Changing a nanobody against a YlbF family regulator

Target, a YlbF family regulator from Eubacterium cellulosolvens (possibly one domain of it): MDEVTVKLQELINAMKKSEDYVRYRELEAKLNNDPEMRQRIDQYRQRVFDMQQADRDLFEETDYVLHEFNTLLTEQTASDFLDAEGAVCRMIQRVVDAINREVDVKIPRV

Starting nanobody: EVQLVESGGGLVQAGGFLRLSCELRGSTSSTYYVAWFRQAPGKEREFVAGMLTNTLYGEFVKGRFTISRDNAKSTVYLQMSSLKPEDTAIYFCARAGLGLSLRDPDNYAYWGRGTQVTVSS

Folding the sequences together gives this model.
Amino acid sequence: MDEVTVKLQELINAMKKSEDYVRYRELEAKLNNDPEMRQRIDQYRQRVFDMQQADRDLFEETDYVLHEFNTLLTEQTASDFLDAEGAVCRMIQRVVDAINREVDVKIPRV
Amino acid sequence: EVQLVESGGGLVQAGGFLRLSCELRGSTSSTYYVAWFRQAPGKEREFVAGMLTNTLYGEFVKGRFTISRDNAKSTVYLQMSSLKPEDTAIYFCARAGLGLSLRDPDNYAYWGRGTQVTVSS
């Protein structure tokens, strides 16, 4: 195992020990005991993903979706889970961005 | 064009009360999610409260603030009570865009310019 792989595993372990990741896993475990709420969260996540792939103004559709899921999005457990997921995603993105910025590879034009 | 205009900020003594207003201009919809965020000097923007029909509050609020809306006036209010010096910040209202968390400022599409709240000890 080369040095890069060893250090990558150390980084991954540190991320898994972070407060954000521990909280995310605790909330995920709670949701595994509430399959109806988990299904509604997954429906919302899928709807957000699908709309983010669209190449058009989704202004009114966004309002409609937020209204449709209002009860879910303001329920404490669901809101806490979505926050925690967002925090983990931001942590991952921060790491990816740092790597891309600091380990720069110039791509020649073909 | 959507615009959000905050008002009602000012200087107040600790333990005092203040009511912020956020008027939404240029909207053709009455079904929009609006939230208040705050930003103290040198800190990130922090979720305070948000609503459409139901309400959501930041953990630090602990019952001291109440969000409400008047759709006839296209206005959302933040009633603040038991104010502390720690509440000193610029308060922004924002209209939600697309995203997973309603507490994440990155998921808000439109922002007001903010109104200063200063709580003296």

Residues are numbered sequentially along each chain, without an antibody scheme. The site is helical, with a largely nonpolar stretch (Tyr44, Val48, Met51, Phe59), a polar middle (Asp63, His67, Asn70, Thr74) and an acidic patch (Asp80, Asp83). The nanobody initially meets it mainly through its CDR2 and CDR3 loops. All structures, and all verdicts on whether binding rises, falls or holds, come from computation rather than measurement. Each mutant is compared with the parent sequence, the best design so far.

1. Do G97I and R103P in CDR3 compromise predicted binding relative to the parent sequence? Yes, severely, and no reliable complex emerges. Binder Gly97 only grazes the target, but Arg103 hydrogen-bonds to target Ser79 and forms salt bridges with Asp80 and Asp83. Proline can do neither, a likely cost, though isoleucine may contribute.

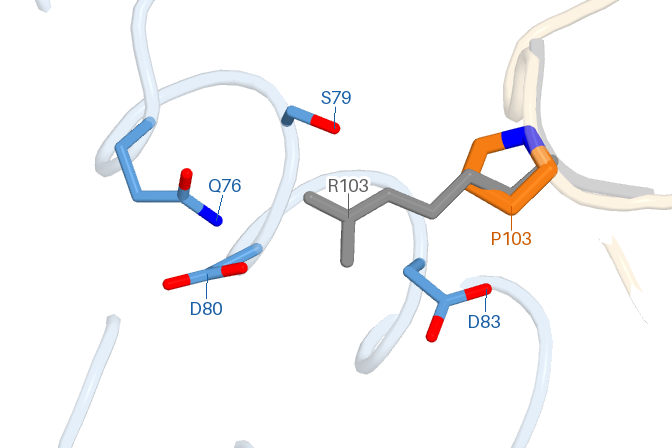
R103P beside target Ser79, Asp80 and Asp83, with the old side chain gray, the new one orange and target residues blue. Each close-up shows one of several predicted models, with close polar atoms joined by dashes; the text counts only contacts that most of the models share.

2. True or false: S29R in CDR1, with G97H and L98Y in CDR3, would cost the binder some predicted binding. True, binding is lost. Binder Arg29 hardly reaches the target, while His97 gains contact with target Phe59. Tyr98 keeps leucine's contacts with target Met51 and Gln52 but loses Val48 and Thr62, suggesting that a flat ring fits less well here.

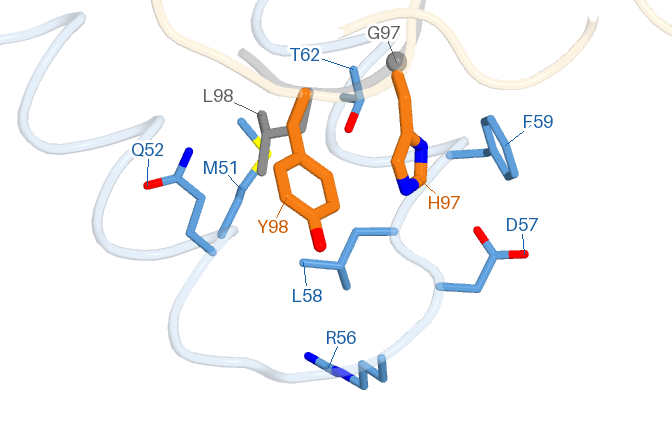
L98Y and G97H near target Met51, Gln52, Phe59 and Thr62.

3. Tell me what S29D in CDR1 and R95K in CDR3 do to predicted affinity. They lower it. Binder Lys95 preserves arginine's packing on target Phe59 and salt bridge with Asp63. Position 29 loses a marginal touch on that aspartate, and binder Asn54 stops packing against target Asn70. These small differences leave the cause unclear.

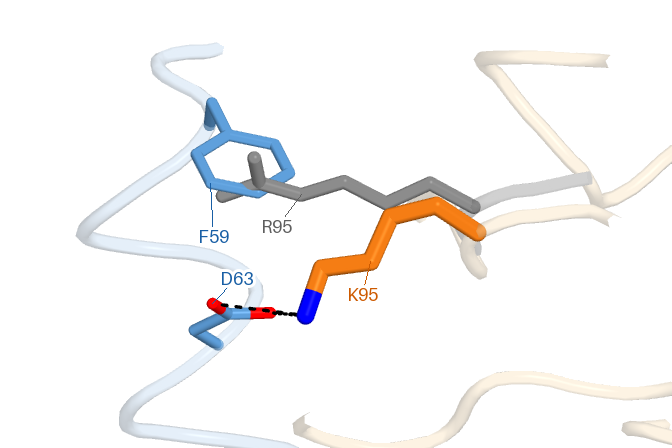
R95K beside target Phe59 and Asp63.

4. Do Y33F in CDR1, L52N in CDR2 and Y110H in CDR3 compromise modelled binding? No, they improve it, and all three enter the parent sequence. Binder Leu52 packs on target His67 and Asn70; asparagine keeps the latter contact and hydrogen-bonds to the Leu66 backbone, plausibly suiting this polar surface. Binder Thr31 and Thr53 now engage target His67. Binder Phe33 remains peripheral, and His110, like tyrosine, rests on target Phe59.

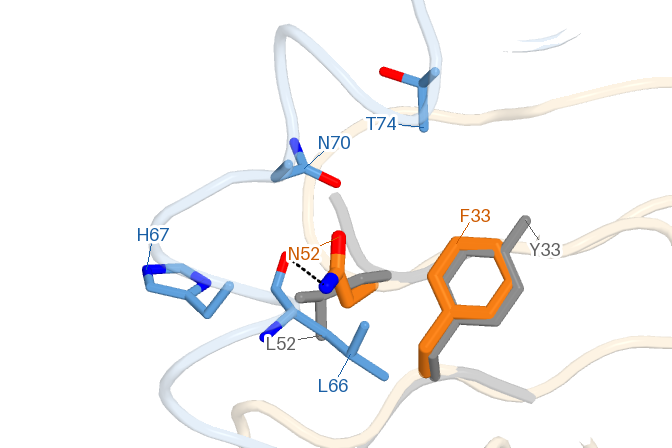
L52N and Y33F near target Leu66, His67, Asn70 and Thr74.

5. True or false: G99R, S101R and L102F in CDR3 would weaken predicted binding. True, greatly, leaving no dependable pose. In the parent sequence, Gly99 makes a backbone hydrogen bond with target Tyr44, Ser101 bonds to target Asp83, and Leu102 packs on target Leu73. Enlarging all three may crowd the loop.

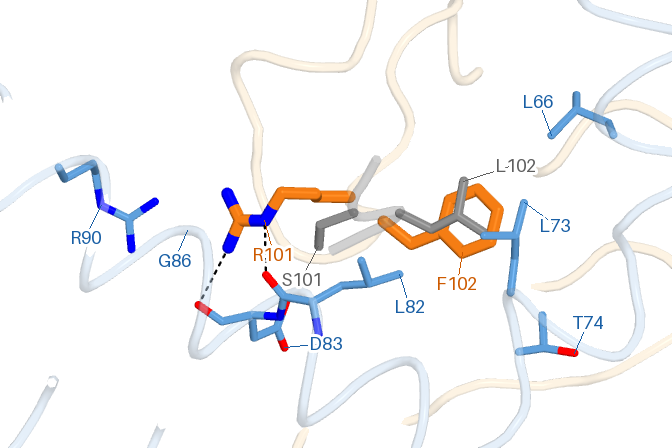
S101R and L102F near target Leu73, Leu82, Asp83 and Arg90.

6. What do L100V, S101D and L102A in CDR3 do to computed affinity? They lower it sharply, and the binder finds no convincing placement. Shortening the binder's leucines probably sacrifices packing on target Tyr44, Arg45, Val48 and Leu73. Binder Asp101 would also put a negative charge beside target Asp83.

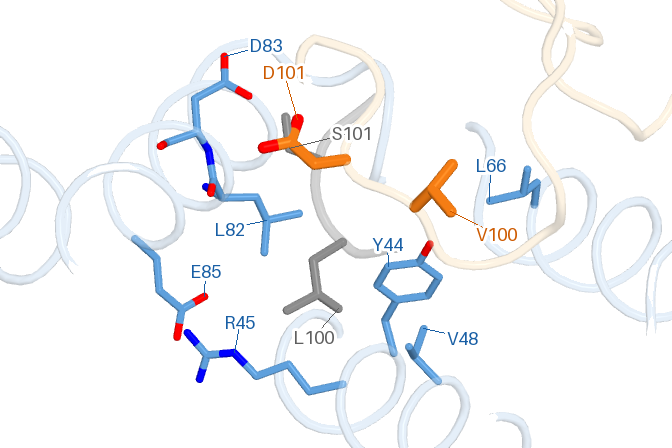
L100V and S101D, laid onto the parent's pose, near target Tyr44, Arg45, Val48 and Asp83.

7. Do T31I in CDR1, with G99L and H110F in CDR3, compromise predicted binding? Yes, drastically; the complex cannot be modelled with confidence. The original residues contact target His67, Tyr44 and Phe59, respectively. Binder Gly99 is again replaced, hinting that its backbone bond needs glycine's small size or flexibility, although the other changes could matter.

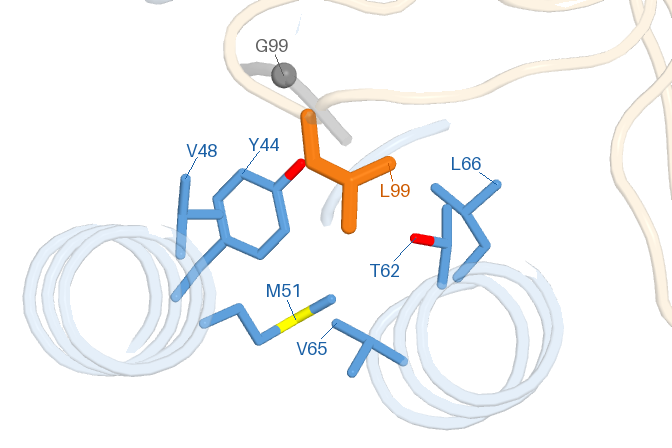
G99L near target Tyr44, Val48 and Leu66.

8. True or false: F33Y in CDR1, with S101N and H110Y in CDR3, would cost some modelled binding. True, it falls. Binder Asn101 reproduces serine's contacts with target Leu82 and Asp83, Tyr110 still meets target Phe59, and Tyr33 stays marginal. Binder Thr31 loses its packing on target His67, but the contacts otherwise explain little.

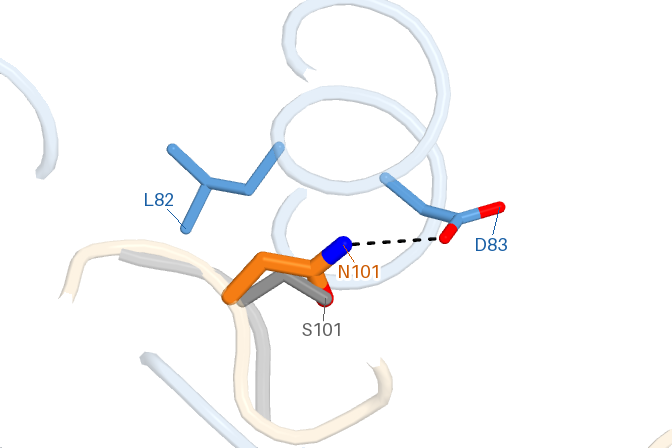
S101N beside target Leu82 and Asp83.

9. Tell me what G97D, G99Y and L102Y in CDR3 do to expected affinity. They cut it steeply, with no trustworthy pose. Bulky rings replace the binder glycine bonded to target Tyr44 and the leucine against target Leu73, perhaps overfilling both spaces. Binder Asp97 adds charge near target Thr62 and Leu66, and its share of the loss is unknown.

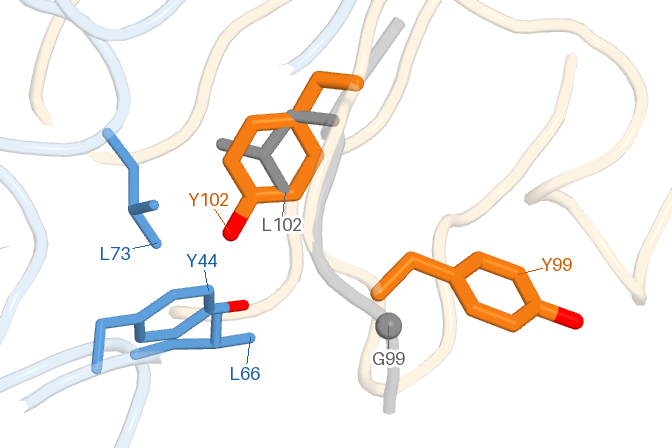
L102Y and G99Y near target Tyr44, Leu66 and Leu73.

10. Do N54Y in CDR2, with G97R and G99N in CDR3, compromise predicted binding? Yes, heavily, despite new contacts. Binder Tyr54 adds target Leu66 and Leu73 to asparagine's partners, Asn70 and Thr74. Binder Arg97 gains a salt bridge with target Asp57 and packs on Phe59, while binder Asn99 keeps the backbone bond with target Tyr44. Binder Thr31, Asn52 and Leu98 each shed packing. Strain from replacing Gly99 is possible, but the contacts do not account for so large a drop.

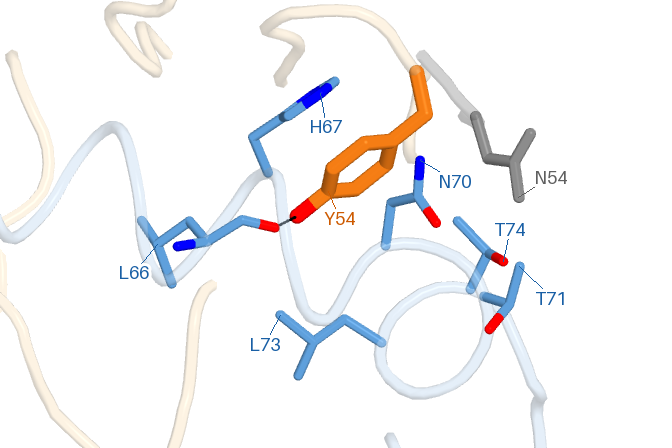
N54Y near target Leu66, Asn70, Leu73 and Thr74.

11. True or false: T53V, N54G and L56R in CDR2 would reduce computed binding. True, by a wide margin, and no credible complex forms. Valine lacks the hydroxyl that binder Thr53 can offer target His67. Glycine removes the side chain lying against target Asn70 and Thr74, and arginine replaces a nonpolar contact on Thr74. Together they probably undo CDR2's hold.

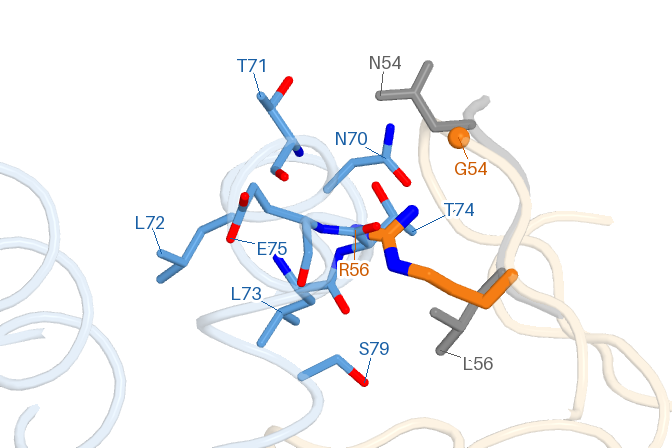
L56R and N54G, laid onto the parent's pose, near target Asn70, Thr74 and Ser79.

12. What do T31N in CDR1 and S101Y in CDR3 do to predicted affinity? They raise it, and both join the parent sequence. Binder Asn31 keeps threonine's contact with target His67 and adds Asp63. Binder Tyr101 gives up serine's bond to target Asp83, but spans Leu82, Glu85 and Gly86 and hydrogen-bonds to Glu85. A ring with a polar tip seems to suit this surface, though either change could drive the gain.

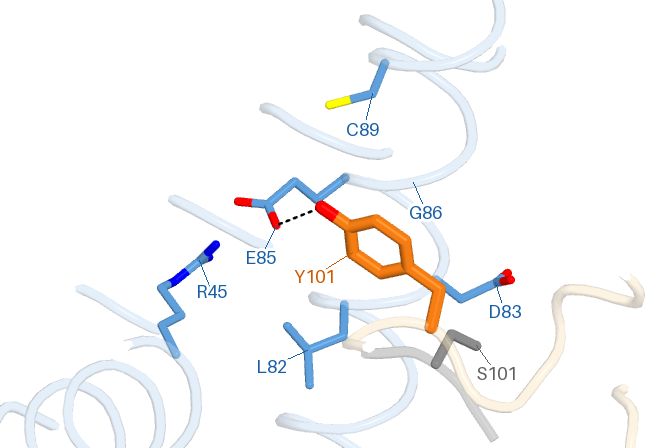
S101Y near target Leu82, Asp83, Glu85 and Gly86.

13. Do Y32P in CDR1, T55A in CDR2 and G97R in CDR3 compromise modelled binding? No, this mutant is an improvement and becomes the parent sequence. Binder Arg97 packs on target Phe59, which glycine does not. Binder positions 32 and 55 still only brush the target, yet Ser30 now hydrogen-bonds to target Asp63 and packs against it and Tyr64. Proline may be shaping CDR1, offsetting some packing lost by binder Asn31, Asn52 and Leu98. G97R also appears in mutant 10, so its companions evidently matter.

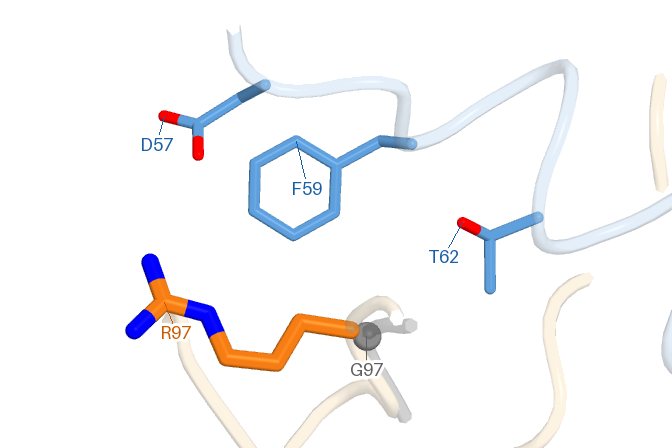
G97R near target Asp57, Phe59 and Thr62.

14. True or false: P32Y in CDR1, N52L in CDR2 and R97G in CDR3 would cost some predicted binding. True, these reversions weaken it. Binder Leu52 packs on target Leu66 and His67 but lacks asparagine's hydrogen bonds to Leu66 and Asn70. Binder Gly97 leaves target Phe59, and with Tyr32 restored, Ser30 loses target Asp63 and Tyr64. Each loss could contribute.

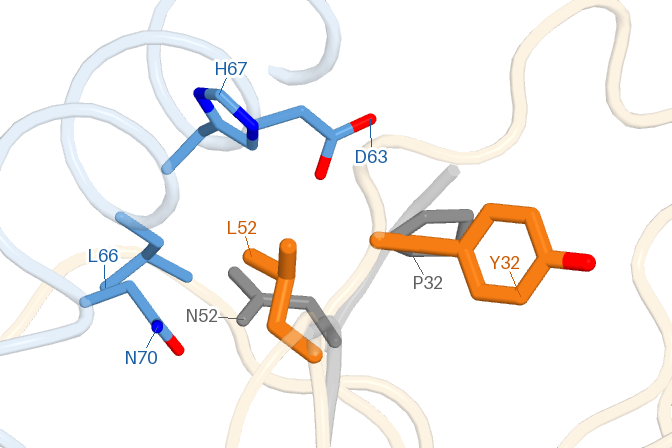
N52L and P32Y near target Asp63, Leu66, His67 and Asn70.

15. Tell me what S30P and P32V in CDR1, with A96G in CDR3, do to computed affinity. They lower it. Binder positions 32 and 96 remain at the fringe. Pro30, lacking serine's hydroxyl and backbone NH, retains none of its contacts with target Asp63, Tyr64 and His67. That is a plausible cause, although binder Asn31, Leu98 and Leu102 also lose contacts.

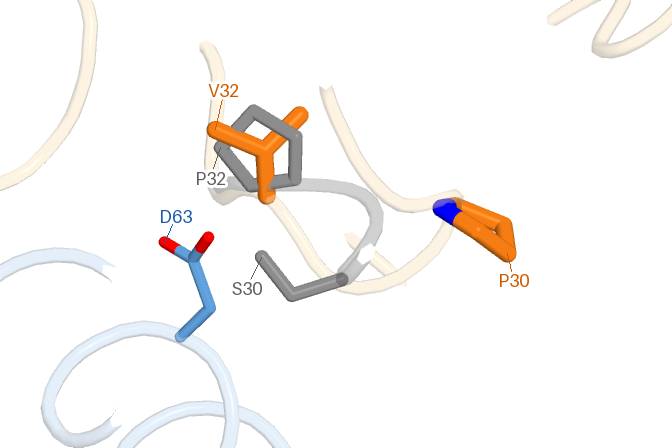
S30P and P32V near target Asp63, with the old binder laid onto the new pose.

16. Do N31S, P32N and F33L in CDR1 compromise predicted binding? Yes, substantially. Binder Leu33 gains packing on target Leu66, but position 31 loses its backbone bond with target His67. Binder Asn32 is as peripheral as proline, yet Ser30 again lets go of target Asp63 and Tyr64. This fits the idea that Pro32 positions its neighbors.

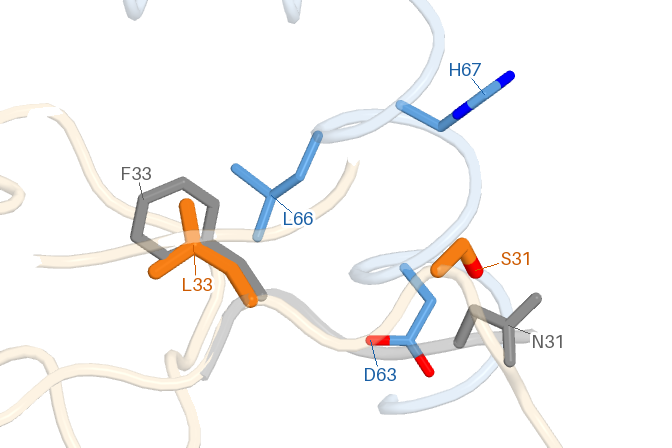
F33L and N31S near target Asp63, Leu66 and His67.

17. True or false: N31D in CDR1, with R95N and L102D in CDR3, would diminish expected binding. True, enormously, and no pose is reliable. Neutral asparagine cannot replace binder Arg95's salt bridge with target Asp63. Binder Asp31, replacing a partner of target His67, brings like charge toward Asp63, while binder Asp102 would face nonpolar target Leu66 and Leu73. All three look unfavorable.

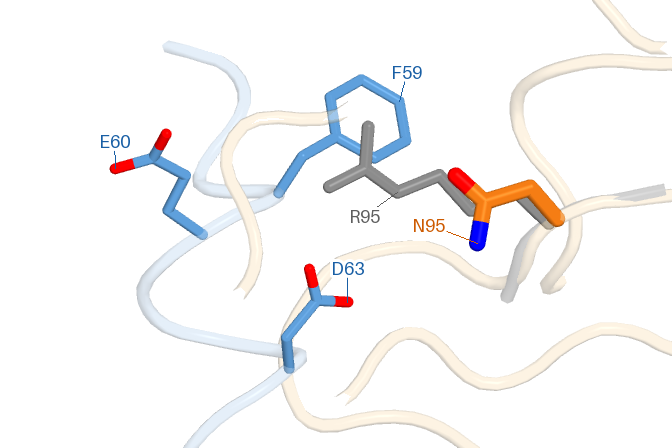
R95N, laid onto the parent's pose, near target Phe59, Glu60 and Asp63.

18. What do R97E, L100I and L102I in CDR3 do to modelled affinity? They reduce it. Binder Glu97 merely skims target Phe59, where arginine packs. Binder Ile100 keeps target Val48 but loses Tyr44 and Arg45, and binder Ile102 scarcely reaches target Leu66 and Leu73. Isoleucine is as hydrophobic as leucine but branches nearer the backbone, so shape probably matters here.

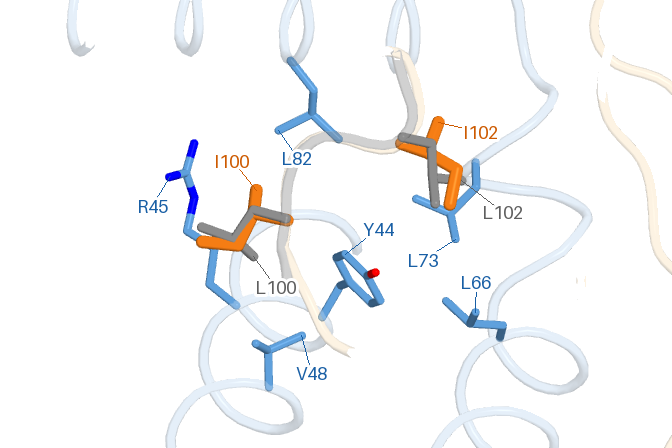
L100I and L102I near target Tyr44, Arg45, Val48, Leu66 and Leu73.

19. Do L98P and Y101K in CDR3 compromise predicted binding? Yes, severely. Binder Pro98 keeps target Met51 and gains Asp57, Thr62 and a backbone bond with Gln52, but loses Val48. Binder Lys101 abandons target Leu82 and Glu85 and approaches Arg90, which probably repels it. Binder Ser30 also loses its hydrogen bond to target Asp63.

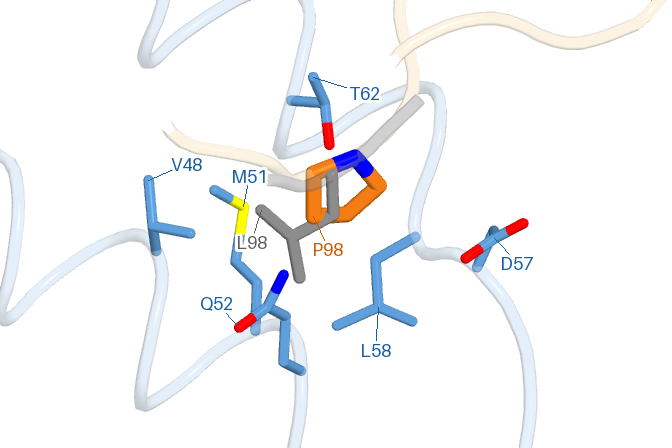
L98P near target Val48, Met51, Gln52, Asp57 and Thr62.

The best design is mutant 13, carrying T31N, Y32P, Y33F, L52N, T55A, G97R, S101Y and Y110H. It has a confidently modelled interface and is predicted to bind far better than the starting nanobody.

Final sequence: EVQLVESGGGLVQAGGFLRLSCELRGSTSSNPFVAWFRQAPGKEREFVAGMNTNALYGEFVKGRFTISRDNAKSTVYLQMSSLKPEDTAIYFCARARLGLYLRDPDNYAHWGRGTQVTVSS

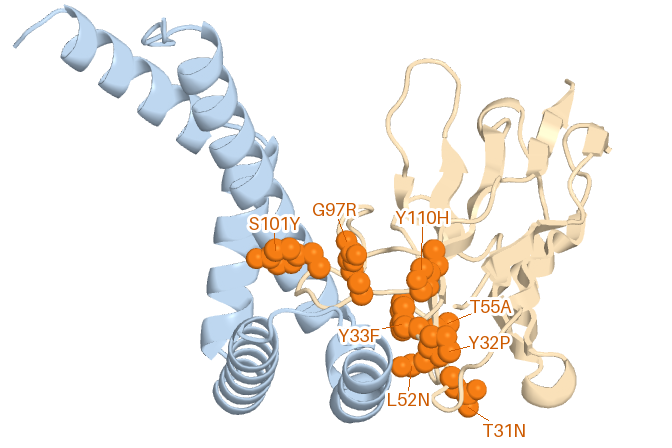
The final complex, with the target pale blue, the binder pale orange and side chains that differ from the start as orange spheres.

Because every mutant combines changes, single-position preferences are inferences. In CDR3, the predictions favor leucines at 98, 100 and 102, covering target Tyr44, Val48, Met51, Leu66 and Leu73, with glycine at 99. They favor binder Tyr101 along target Leu82, Glu85 and Gly86, and Arg95, Arg97 and His110 around target Phe59. Complementary charges pair binder Arg95 with target Asp63, Arg103 with target Asp80 and Asp83, and Asp104 with target Arg90.

Along the target's polar middle, from Asp63 to Thr74, the predictions favor small hydrogen-bonding residues: binder Ser30, Asn31, Asn52 and Asn54, with Pro32 apparently supporting CDR1. They disfavor replacing binder Gly99, resizing or rebranching the CDR3 leucines, putting charge at 101 or 102, and removing the salt bridges. Added contacts alone do not ensure better predicted binding.